A phenylalanine on a helix of the target, an MxaD family protein from Mycobacteriales, is the landmark of a largely hydrophobic site that also takes in proline-rich loops and strands bearing charged residues. The binder is a helical miniprotein of 79 residues. All structures and binding outcomes here come from computer prediction, and none has been tested in the laboratory.

Target sequence: MPSLEAVDEAFLSSAPVRASHTISVPVSADTVWRELTNDTTLRWLAPGIKVVWGNPRSGVGAVRKIGPAVGPKVNEHYFLWEEGKRKAFYVTSVPVPVPGLRAFAEDYIVTPTDRGADFTWLWAIDGTGPIRNATPAVNAIVGFSMKRTQKYFEKLAASRV

Starting binder: DEEDEEEEDEELIEALAEAFFPDGDDDERDDFRRALREVFDYIRSYDGPEGRRLRFLVFYLLSRVFGVEFEAVAERLRR

Backbone model:
Amino acid sequence: MPSLEAVDEAFLSSAPVRASHTISVPVSADTVWRELTNDTTLRWLAPGIKVVWGNPRSGVGAVRKIGPAVGPKVNEHYFLWEEGKRKAFYVTSVPVPVPGLRAFAEDYIVTPTDRGADFTWLWAIDGTGPIRNATPAVNAIVGFSMKRTQKYFEKLAASRV
Amino acid sequence: DEEDEEEEDEELIEALAEAFFPDGDDDERDDFRRALREVFDYIRSYDGPEGRRLRFLVFYLLSRVFGVEFEAVAERLRR
């Protein structure tokens, strides 16, 4: 499986392609965190997606695999983990080559608010020159994903009333 | 050629919308189609090899987010 470059926290702010969105949701920060770290995480975006947490499944050094239920998956290595608050990974390998892609990382931040929680999701990407023009496309993808995420948590809140 | 690419993008967008929202309402599918059109419209502004690389990145990100089997769509990108 093709490998990507290992990166760290500095890359989250220095990557030439960065897309960040913040949503406010009517569930507690603990609920958001549980949904981000359980075995069904992200299935609200795509019901056919499978997440497999490795060993360890939390903390710095945790591993996550994500992709279709059958077949090769993206491998992710967590280099930052603040339990209940923030986690960040870089992608270690992808199931097929993505021409020009060098590095890909994500940052998840959860903050309690008076009405529930704020959730921030940031994608950080670098590669060859064409990849560096991807910000508008990546921003559209992250924005849509967060629109779906907000609807999921709104439904979750309503179902618990 | 530009018209042909636009038709291919629309066919792919429709296939993805059906795959991810088979039981979704019309509004959910429309929102998804609009987001993807923005992405593909942007990519079409790039000619030749740059456009192809951006299309591969987009399909990787879509497979990452939506669980689409990347090999199943990669064939369409190798044209």
């Amino acid at each position: 499986m093709p490998s990507l470059e290992a990166v760290d926290e500095a890359f989250l702010s220095s990557a030439p392609v960065r897309a960040s969105h913040t949503i406010s949701v009517p569930v507690s920060a603990d609920t958001v965190w549980r949904e981000l770290t359980n075995d069904t995480t992200l299935r609200w975006l795509a019901p056919g997606i499978k997440v497999v947490w490795g060993n360890p499944r939390s903390g710095v050094g945790a591993v996550r695999k994500i992709g279709p239920a059958v077949g090769p998956k993206v491998n992710e290595h967590y280099f930052l983990w603040e339990e209940g608050k923030r986690k960040a990974f870089y992608v270690t390998s992808v199931p097929v080559p993505v021409p020009g892609l060098r590095a890909f990382a994500e940052d998840y931040i959860v903050t309690p608010t008076d009405r529930g929680a704020d959730f921030t999701w940031l994608w950080a990407i670098d590669g060859t020159g064409p990849i560096r023009n991807a910000t508008p496309a990546v921003n559209a993808i992250v924005g849509f994903s967060m629109k779906r995420t907000q609807k999921y948590f709104e439904k979750l809140a309503a179902s618990r009333v | 050629d530009e018209e042909d690419e636009e038709e291919e993008d629309e066919e792919l967008i429709e296939a993805l919308a059906e795959a991810f929202f088979p039981d979704g309402d019309d509004d959910e599918r429309d929102d998804f189609r609009r987001a993807l059109r923005e992405v593909f419209d942007y990519i079409r502004s790039y000619d030749g090899p740059e456009g192809r690389r951006l299309r591969f990145l987009v399909f990787y990100l879509l497979s990452r987010v939506f669980g689409v089997e990347f090999e199943a769509v990669a064939e369409r990108l190798r044209r």

The landmark is target Phe144, initially met by binder Phe21, Phe32, Ala35 and Phe66. Every substitution is in the binder, and each variant is compared with the baseline, the best design up to that point.

Binder Phe32 and Phe66 pack against target Phe144, while binder Arg64 forms salt bridges with target Glu76 and Glu106, close to the target's own Arg64. What does Phe32→Met + Arg64→Gln + Phe66→Lys do?

Result: Computed binding goes down, and the model cannot place the binder reliably. Losing the aromatic packing, the positive charge or both could be responsible.

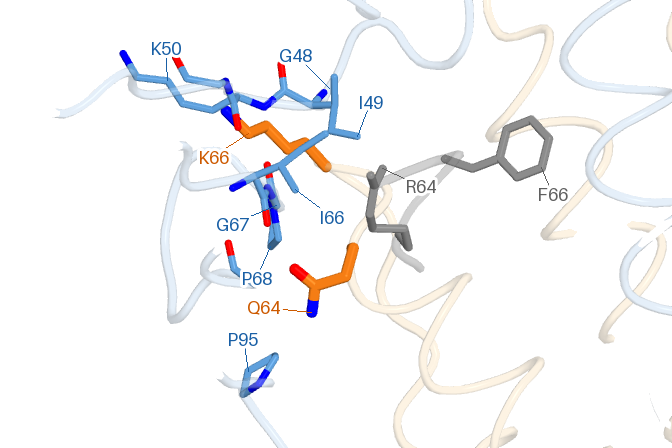
Arg64→Gln and Phe66→Lys overlaid on the earlier pose near target Ile49, Ile66 and Pro68, with old side chains gray, new ones orange and target residues blue. Throughout, dashed lines are the polar contacts of just the one model drawn; some don't hold up in repeat predictions, and the text doesn't count them.

Binder Glu28 pairs with target Arg148, and binder Glu69 grazes target Pro68. How does Glu28→Gln + Arg64→Glu + Glu69→Tyr fare?

Result: The calculation disfavors it and finds no dependable pose. A negative charge facing the target's two glutamates is a plausible cause, though not an isolated one.

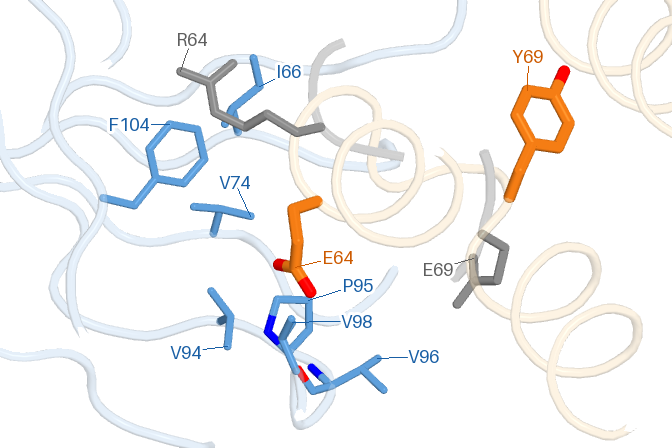
Arg64→Glu and Glu69→Tyr, with target Ile66, Val74 and Phe104.

Binder Leu54, on the third helix, rests on target Pro130 and Ala134. What follows from Leu54→Tyr + Arg64→Glu?

Result: By the model, this variant is less likely to bind, and its placement is uncertain. Repulsion from the target's glutamates may again contribute.

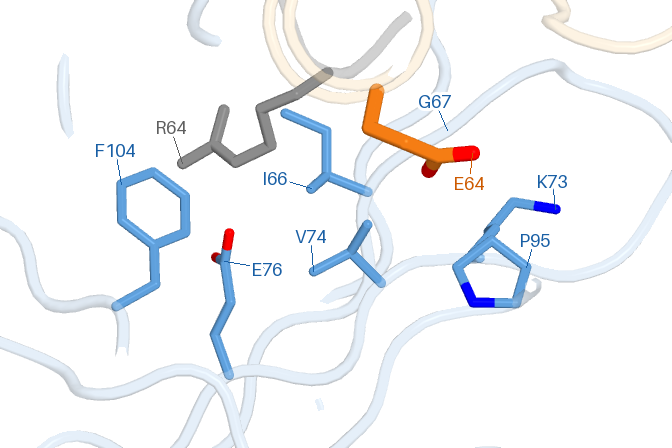
Arg64→Glu overlaid on the earlier pose, near target Ile66, Glu76 and Phe104.

Binder Phe70 lies against target Val96. What about Leu54→Tyr + Phe70→Ile?

Result: Computed binding falls, with no trustworthy pose. Both variants containing Tyr54 have lost ground, so its rigid ring may fit poorly beside target Pro130 and Ala134, but it never appears alone.

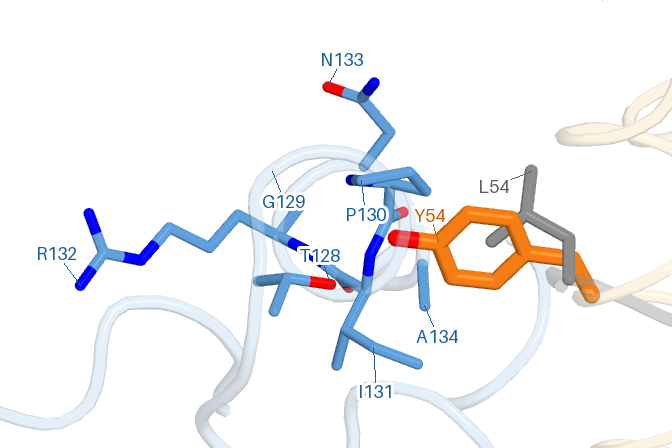
Leu54→Tyr overlaid on the earlier pose, near target Pro130, Asn133 and Ala134.

Binder Phe56 packs on target Pro99, and binder Val68 has no lasting partner. What is the effect of Phe56→Lys + Val68→Asp?

Result: The calculation strongly favors the pair, which enters the baseline. Lys56 still meets target Pro99, and Asp68 reaches target Pro68, while the Glu28 bridge to target Arg148 and the Phe70 contact with target Val96 disappear. Polar side chains may suit these edge positions, although the contacts hardly explain so large a gain.

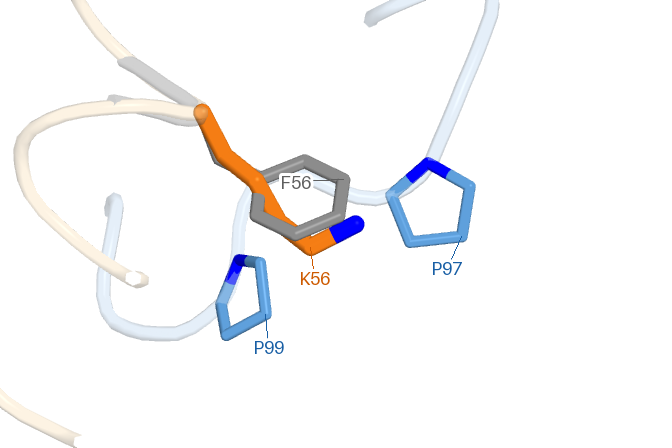
Phe56→Lys, with target Pro97 and Pro99.

In this baseline, binder Phe21 only brushes target Arg148, as binder Glu38 does target Ala140. Does Phe21→Leu + Glu38→Lys matter?

Result: Computed binding drops sharply. Neither new residue holds a steady contact. Such faint losses explain little, and an effect on the binder's own fold is possible.

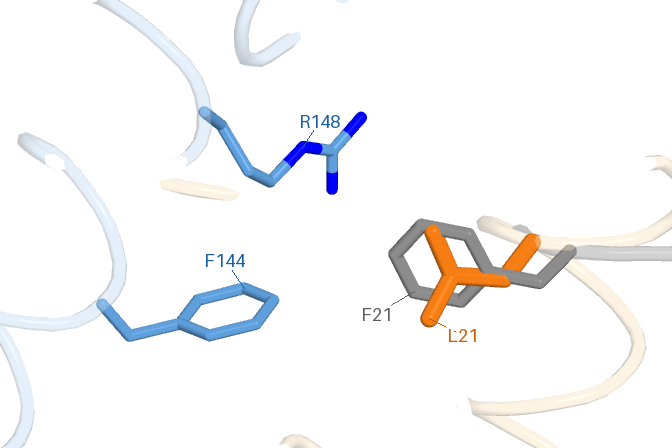
Phe21→Leu, with target Phe144 and Arg148.

Binder Val39 sits on target Ala137. Binder Tyr42 packs on target Pro136 and hydrogen-bonds to the backbone of target Asn133. What does Val39→Trp + Tyr42→Leu bring?

Result: Computed binding is about level, and the baseline stands. The binder adopts a different pose, with Trp39 on target Ala137 and Leu42 on target Pro130 and Ala134. This repacking may offset the missing hydrogen bond.

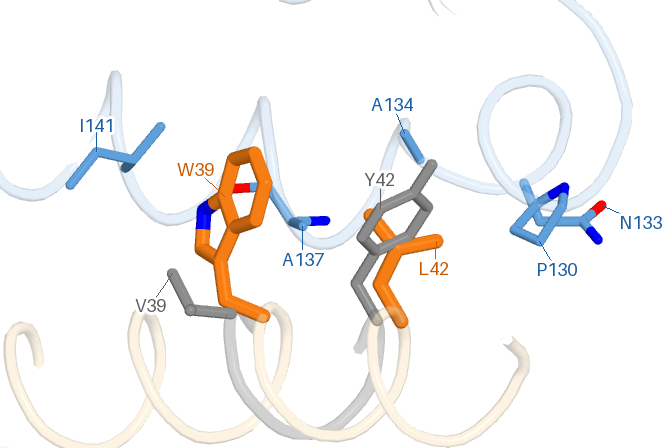
Val39→Trp and Tyr42→Leu near target Pro130, Ala134 and Ala137, with the old binder overlaid on the new pose.

Binder Gly67, in a loop, lightly touches target Ala46 and Ile49. How does the model respond to Phe21→Tyr + Gly67→Ala?

Result: It finds the variant much less likely to bind and cannot settle on a pose. The added hydroxyl may be unwelcome at position 21, or the loop may need glycine's flexibility.

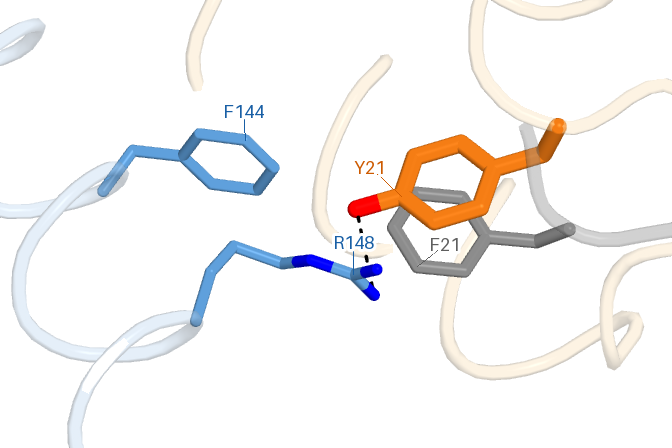
Phe21→Tyr, with target Phe144 and Arg148.

Binder Val65 packs against target Trp123, and Tyr42 still bonds to target Asn133. What happens with Tyr42→Phe + Val65→Leu?

Result: The pair is heavily disfavored by the calculation, and no reliable pose emerges. Phenylalanine lacks the hydroxyl needed for that bond, a possible cause that this variant cannot separate from the leucine.

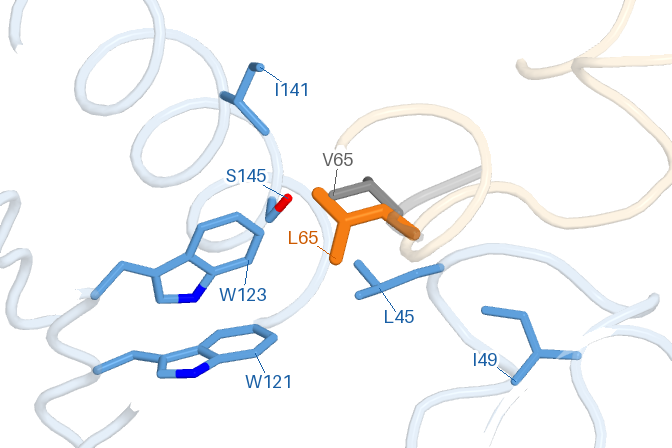
Val65→Leu, with target Leu45, Trp123 and Ile141.

Returning to the binder residues over target Ala137 and Pro136, what comes of Val39→Leu + Tyr42→Ile?

Result: Computed binding goes far down. Leu39 adds target Ile141 and Ile42 keeps target Pro136, but the hydrogen bond is gone and binder Ala35 leaves target Phe144. The extra hydrophobic contact apparently does not make up for these losses.

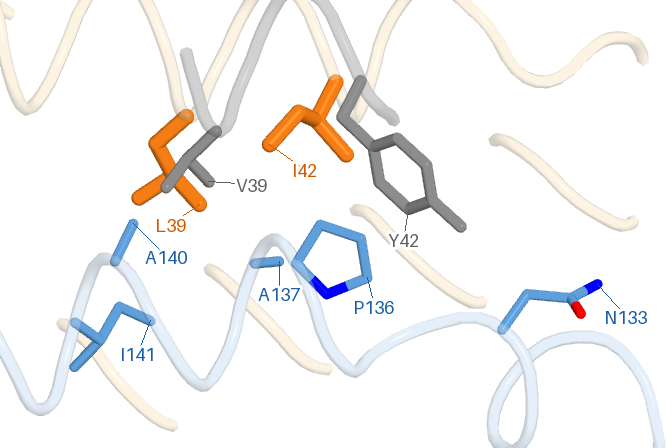
Val39→Leu and Tyr42→Ile, with target Pro136, Ala137 and Ile141.

Binder Glu28 now forms its salt bridge with target Lys151. What is the outcome of Glu28→Asp + Tyr42→Val?

Result: The variant is less likely to bind, by the model. Asp28 preserves the bridge, Val42 stays on target Pro136, and binder Arg53 gains target Pro99. Suspicion again falls on the lost hydrogen bond to target Asn133.

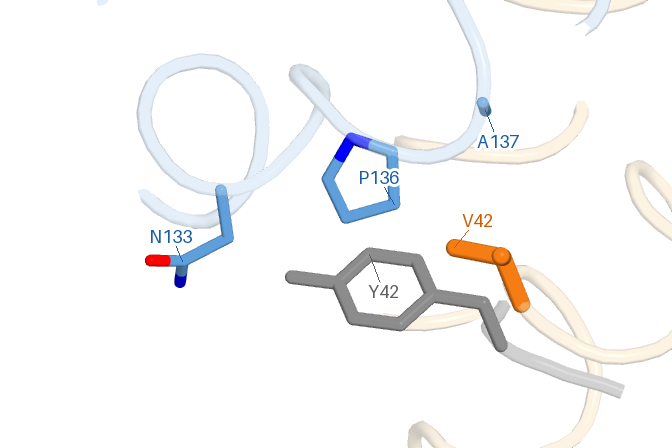
Tyr42→Val, with target Asn133, Pro136 and Ala137.

Binder Phe32 meets target Phe144, and binder Asp68 meets target Pro68. How does Phe32→Met + Asp68→Gly compare?

Result: The calculation disfavors it. Met32 remains on target Phe144, whereas Gly68 scarcely reaches target Pro68. The cost could come from giving up ring-to-ring packing or from loosening the binder's fourth helix with glycine.

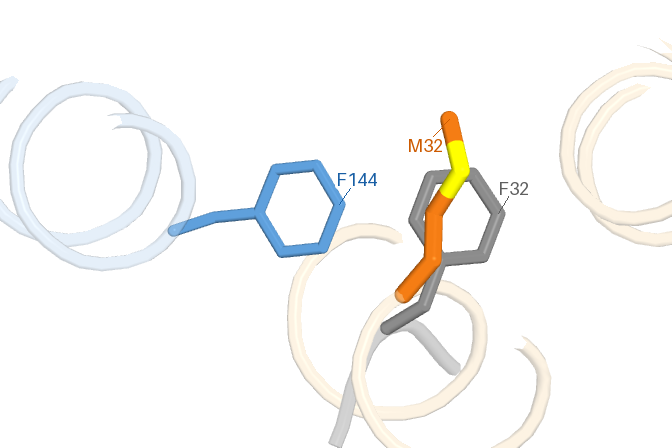
Phe32→Met, with target Phe144.

Binder Glu50 lies on target Pro130, Tyr60 on target Val94, Pro95, Val98 and Phe104, and Leu62 on target Ile141. What does Glu50→Lys + Tyr60→Phe + Leu62→Phe do?

Result: Computed binding falls steeply. Lys50 and Phe62 keep the same partners, and Phe60 trades target Pro95 for Val74. These small shifts leave the decline unexplained.

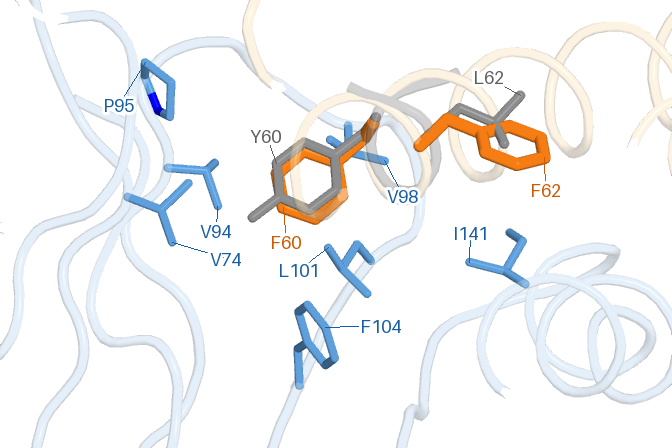
Tyr60→Phe and Leu62→Phe, with target Val74, Val94, Phe104 and Ile141.

Binder Tyr46 packs on target Asn133, Tyr60 covers the patch around target Val94, and binder Arg64 bridges target Glu76 and Glu106. What about Tyr46→His + Tyr60→Leu + Arg64→Lys?

Result: The calculation favors this variant, and it becomes the baseline. His46 only skims target Asn133, and Leu60 keeps its patch except for target Phe104. Lys64 retains both bridges and adds target Ile66. Elsewhere, binder Arg53 meets target Pro99, Leu57 meets target Leu101, and Asp68 forms a backbone hydrogen bond with target Gly48. Smaller side chains may let the binder settle closer, though the credit cannot be divided.

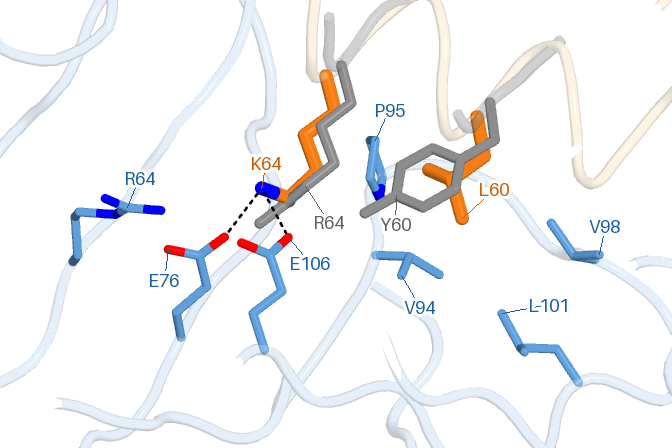
Tyr60→Leu and Arg64→Lys, with target Glu76, Val94, Val98 and Glu106.

Binder Glu28 pairs with target Lys151, Ser63 grazes target Pro68, and Glu69 packs on target Pro47 and bonds to the backbone of target Gly48. What follows from Glu28→Gln + Ser63→Arg + Glu69→Asn?

Result: Computed binding hardly moves, so nothing is carried forward. Arg63 packs on target Pro68 and Pro95 and bonds to the backbone of target Pro72. Gln28 loses the salt bridge, Asn69 loses the hydrogen bond, and binder Leu61 leaves target Ile125. Gains and losses may cancel.

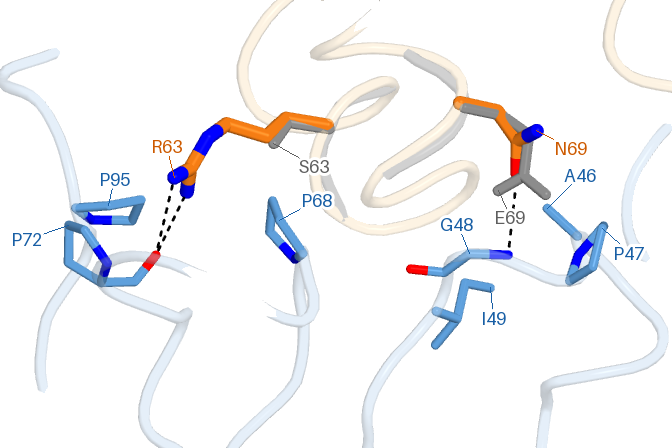
Ser63→Arg and Glu69→Asn, with target Pro47, Gly48, Pro68, Pro72 and Pro95.

Binder Lys56 now just brushes target Pro97 through Pro99, while Asp68 and Glu69 both bond to target Gly48. How does Lys56→Ala + Asp68→Asn + Glu69→Met fare?

Result: By the model, it is far less likely to bind, despite a new bridge from binder Asp31 to target Lys147. Ala56 makes only faint contact, Asn68 keeps its hydrogen bonds, and Met69 stays on target Pro47 without bonding to Gly48. Asn69 lost that bond too without a net decline, so removing charge at all three positions may matter more.

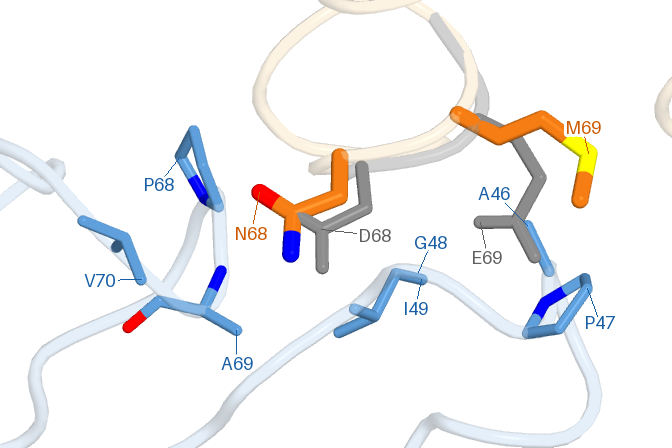
Asp68→Asn and Glu69→Met, with target Pro47, Gly48, Pro68 and Ala69.

Binder Leu54 rests on target Ala134, and Leu57 on target Leu101 and Ile131. What is the effect of Leu54→Arg + Leu57→Phe?

Result: The calculation has no real preference, and the baseline remains. Arg54 makes little contact, but Phe57 spreads across target Val98, Ile125, Ile131, Ala134 and Val138. Binder Asp25 and Asp31 gain bridges to target Lys151 and Lys147, while binder Val39 and Tyr42 lose their hold. Contact seems to be redistributed without net benefit.

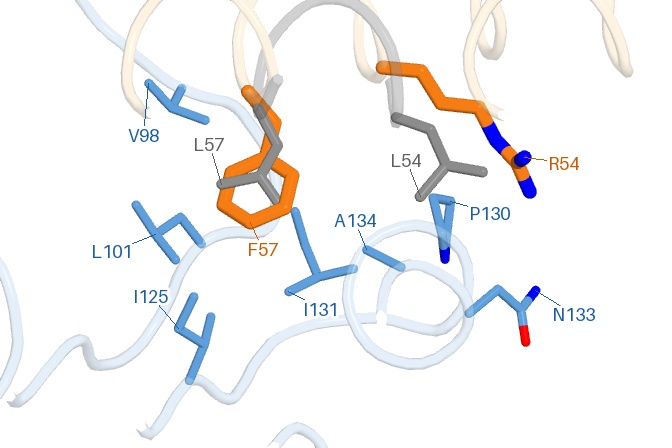
Leu54→Arg and Leu57→Phe, with target Val98, Ile125, Ile131 and Ala134.

Binder Ser63 lightly touches target Pro68, and Val65 packs on target Leu45 and Trp123. What does Ser63→Arg + Val65→Leu bring?

Result: Computed binding goes up, and both substitutions join the baseline. Arg63 again lies along target Pro68 and Pro95 and bonds to Pro72. Leu65 keeps target Trp123 but not Leu45, and binder Leu61 leaves target Ile125. Arginine's reach may pay off now that Glu28 and Glu69 are intact, though leucine could contribute. Its presence here also points to Tyr42→Phe in the earlier decline.

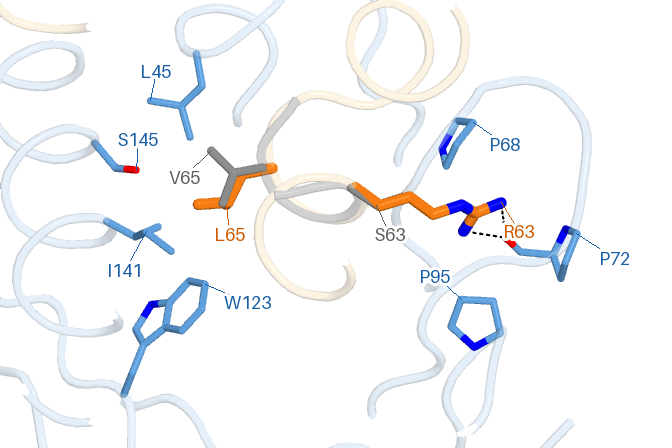
Ser63→Arg and Val65→Leu, with target Pro68, Pro72, Pro95 and Trp123.

This variant is the best overall, with a confidently modelled interface and computed binding far above the start. It carries Tyr46→His + Phe56→Lys + Tyr60→Leu + Ser63→Arg + Arg64→Lys + Val65→Leu + Val68→Asp.

Final binder: DEEDEEEEDEELIEALAEAFFPDGDDDERDDFRRALREVFDYIRSHDGPEGRRLRKLVFLLLRKLFGDEFEAVAERLRR

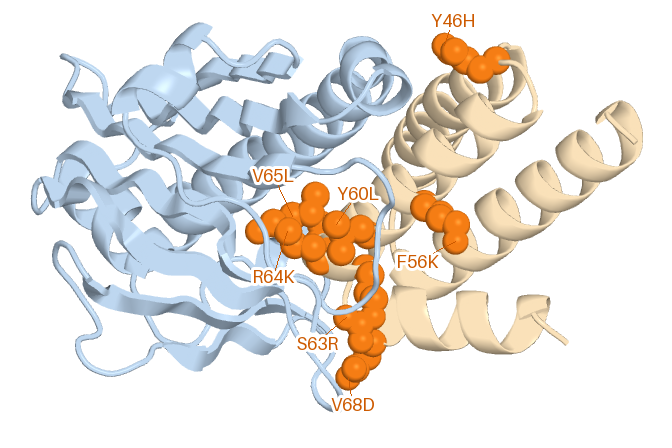
The final complex, with the target pale blue, the binder pale orange and side chains that differ from the start as orange spheres.

The predictions favor a hydrophobic center on the binder: phenylalanines at 21, 32 and 66 around target Phe144, and leucines at 54, 57, 60, 61, 62 and 65 over the surface spanning target Val94, Trp123, Ile131 and Ile141. Around it, they favor a positive charge at binder position 64 for target Glu76 and Glu106, tyrosine at 42 for the backbone of target Asn133, and arginine at 63 among the target's prolines. Lys56, Asp68 and Glu69 make a suitably charged rim on the binder, the two acids meeting the target loop around Gly48.

The calculations argue against a neutral or acidic residue at binder position 64, tyrosine at 54, replacing Phe21 or Phe32, and stripping the rim of charge. Replacing Tyr42 breaks even only in a different pose. Since every variant combines substitutions, these preferences are inferred from groups of changes and remain tentative for any one position.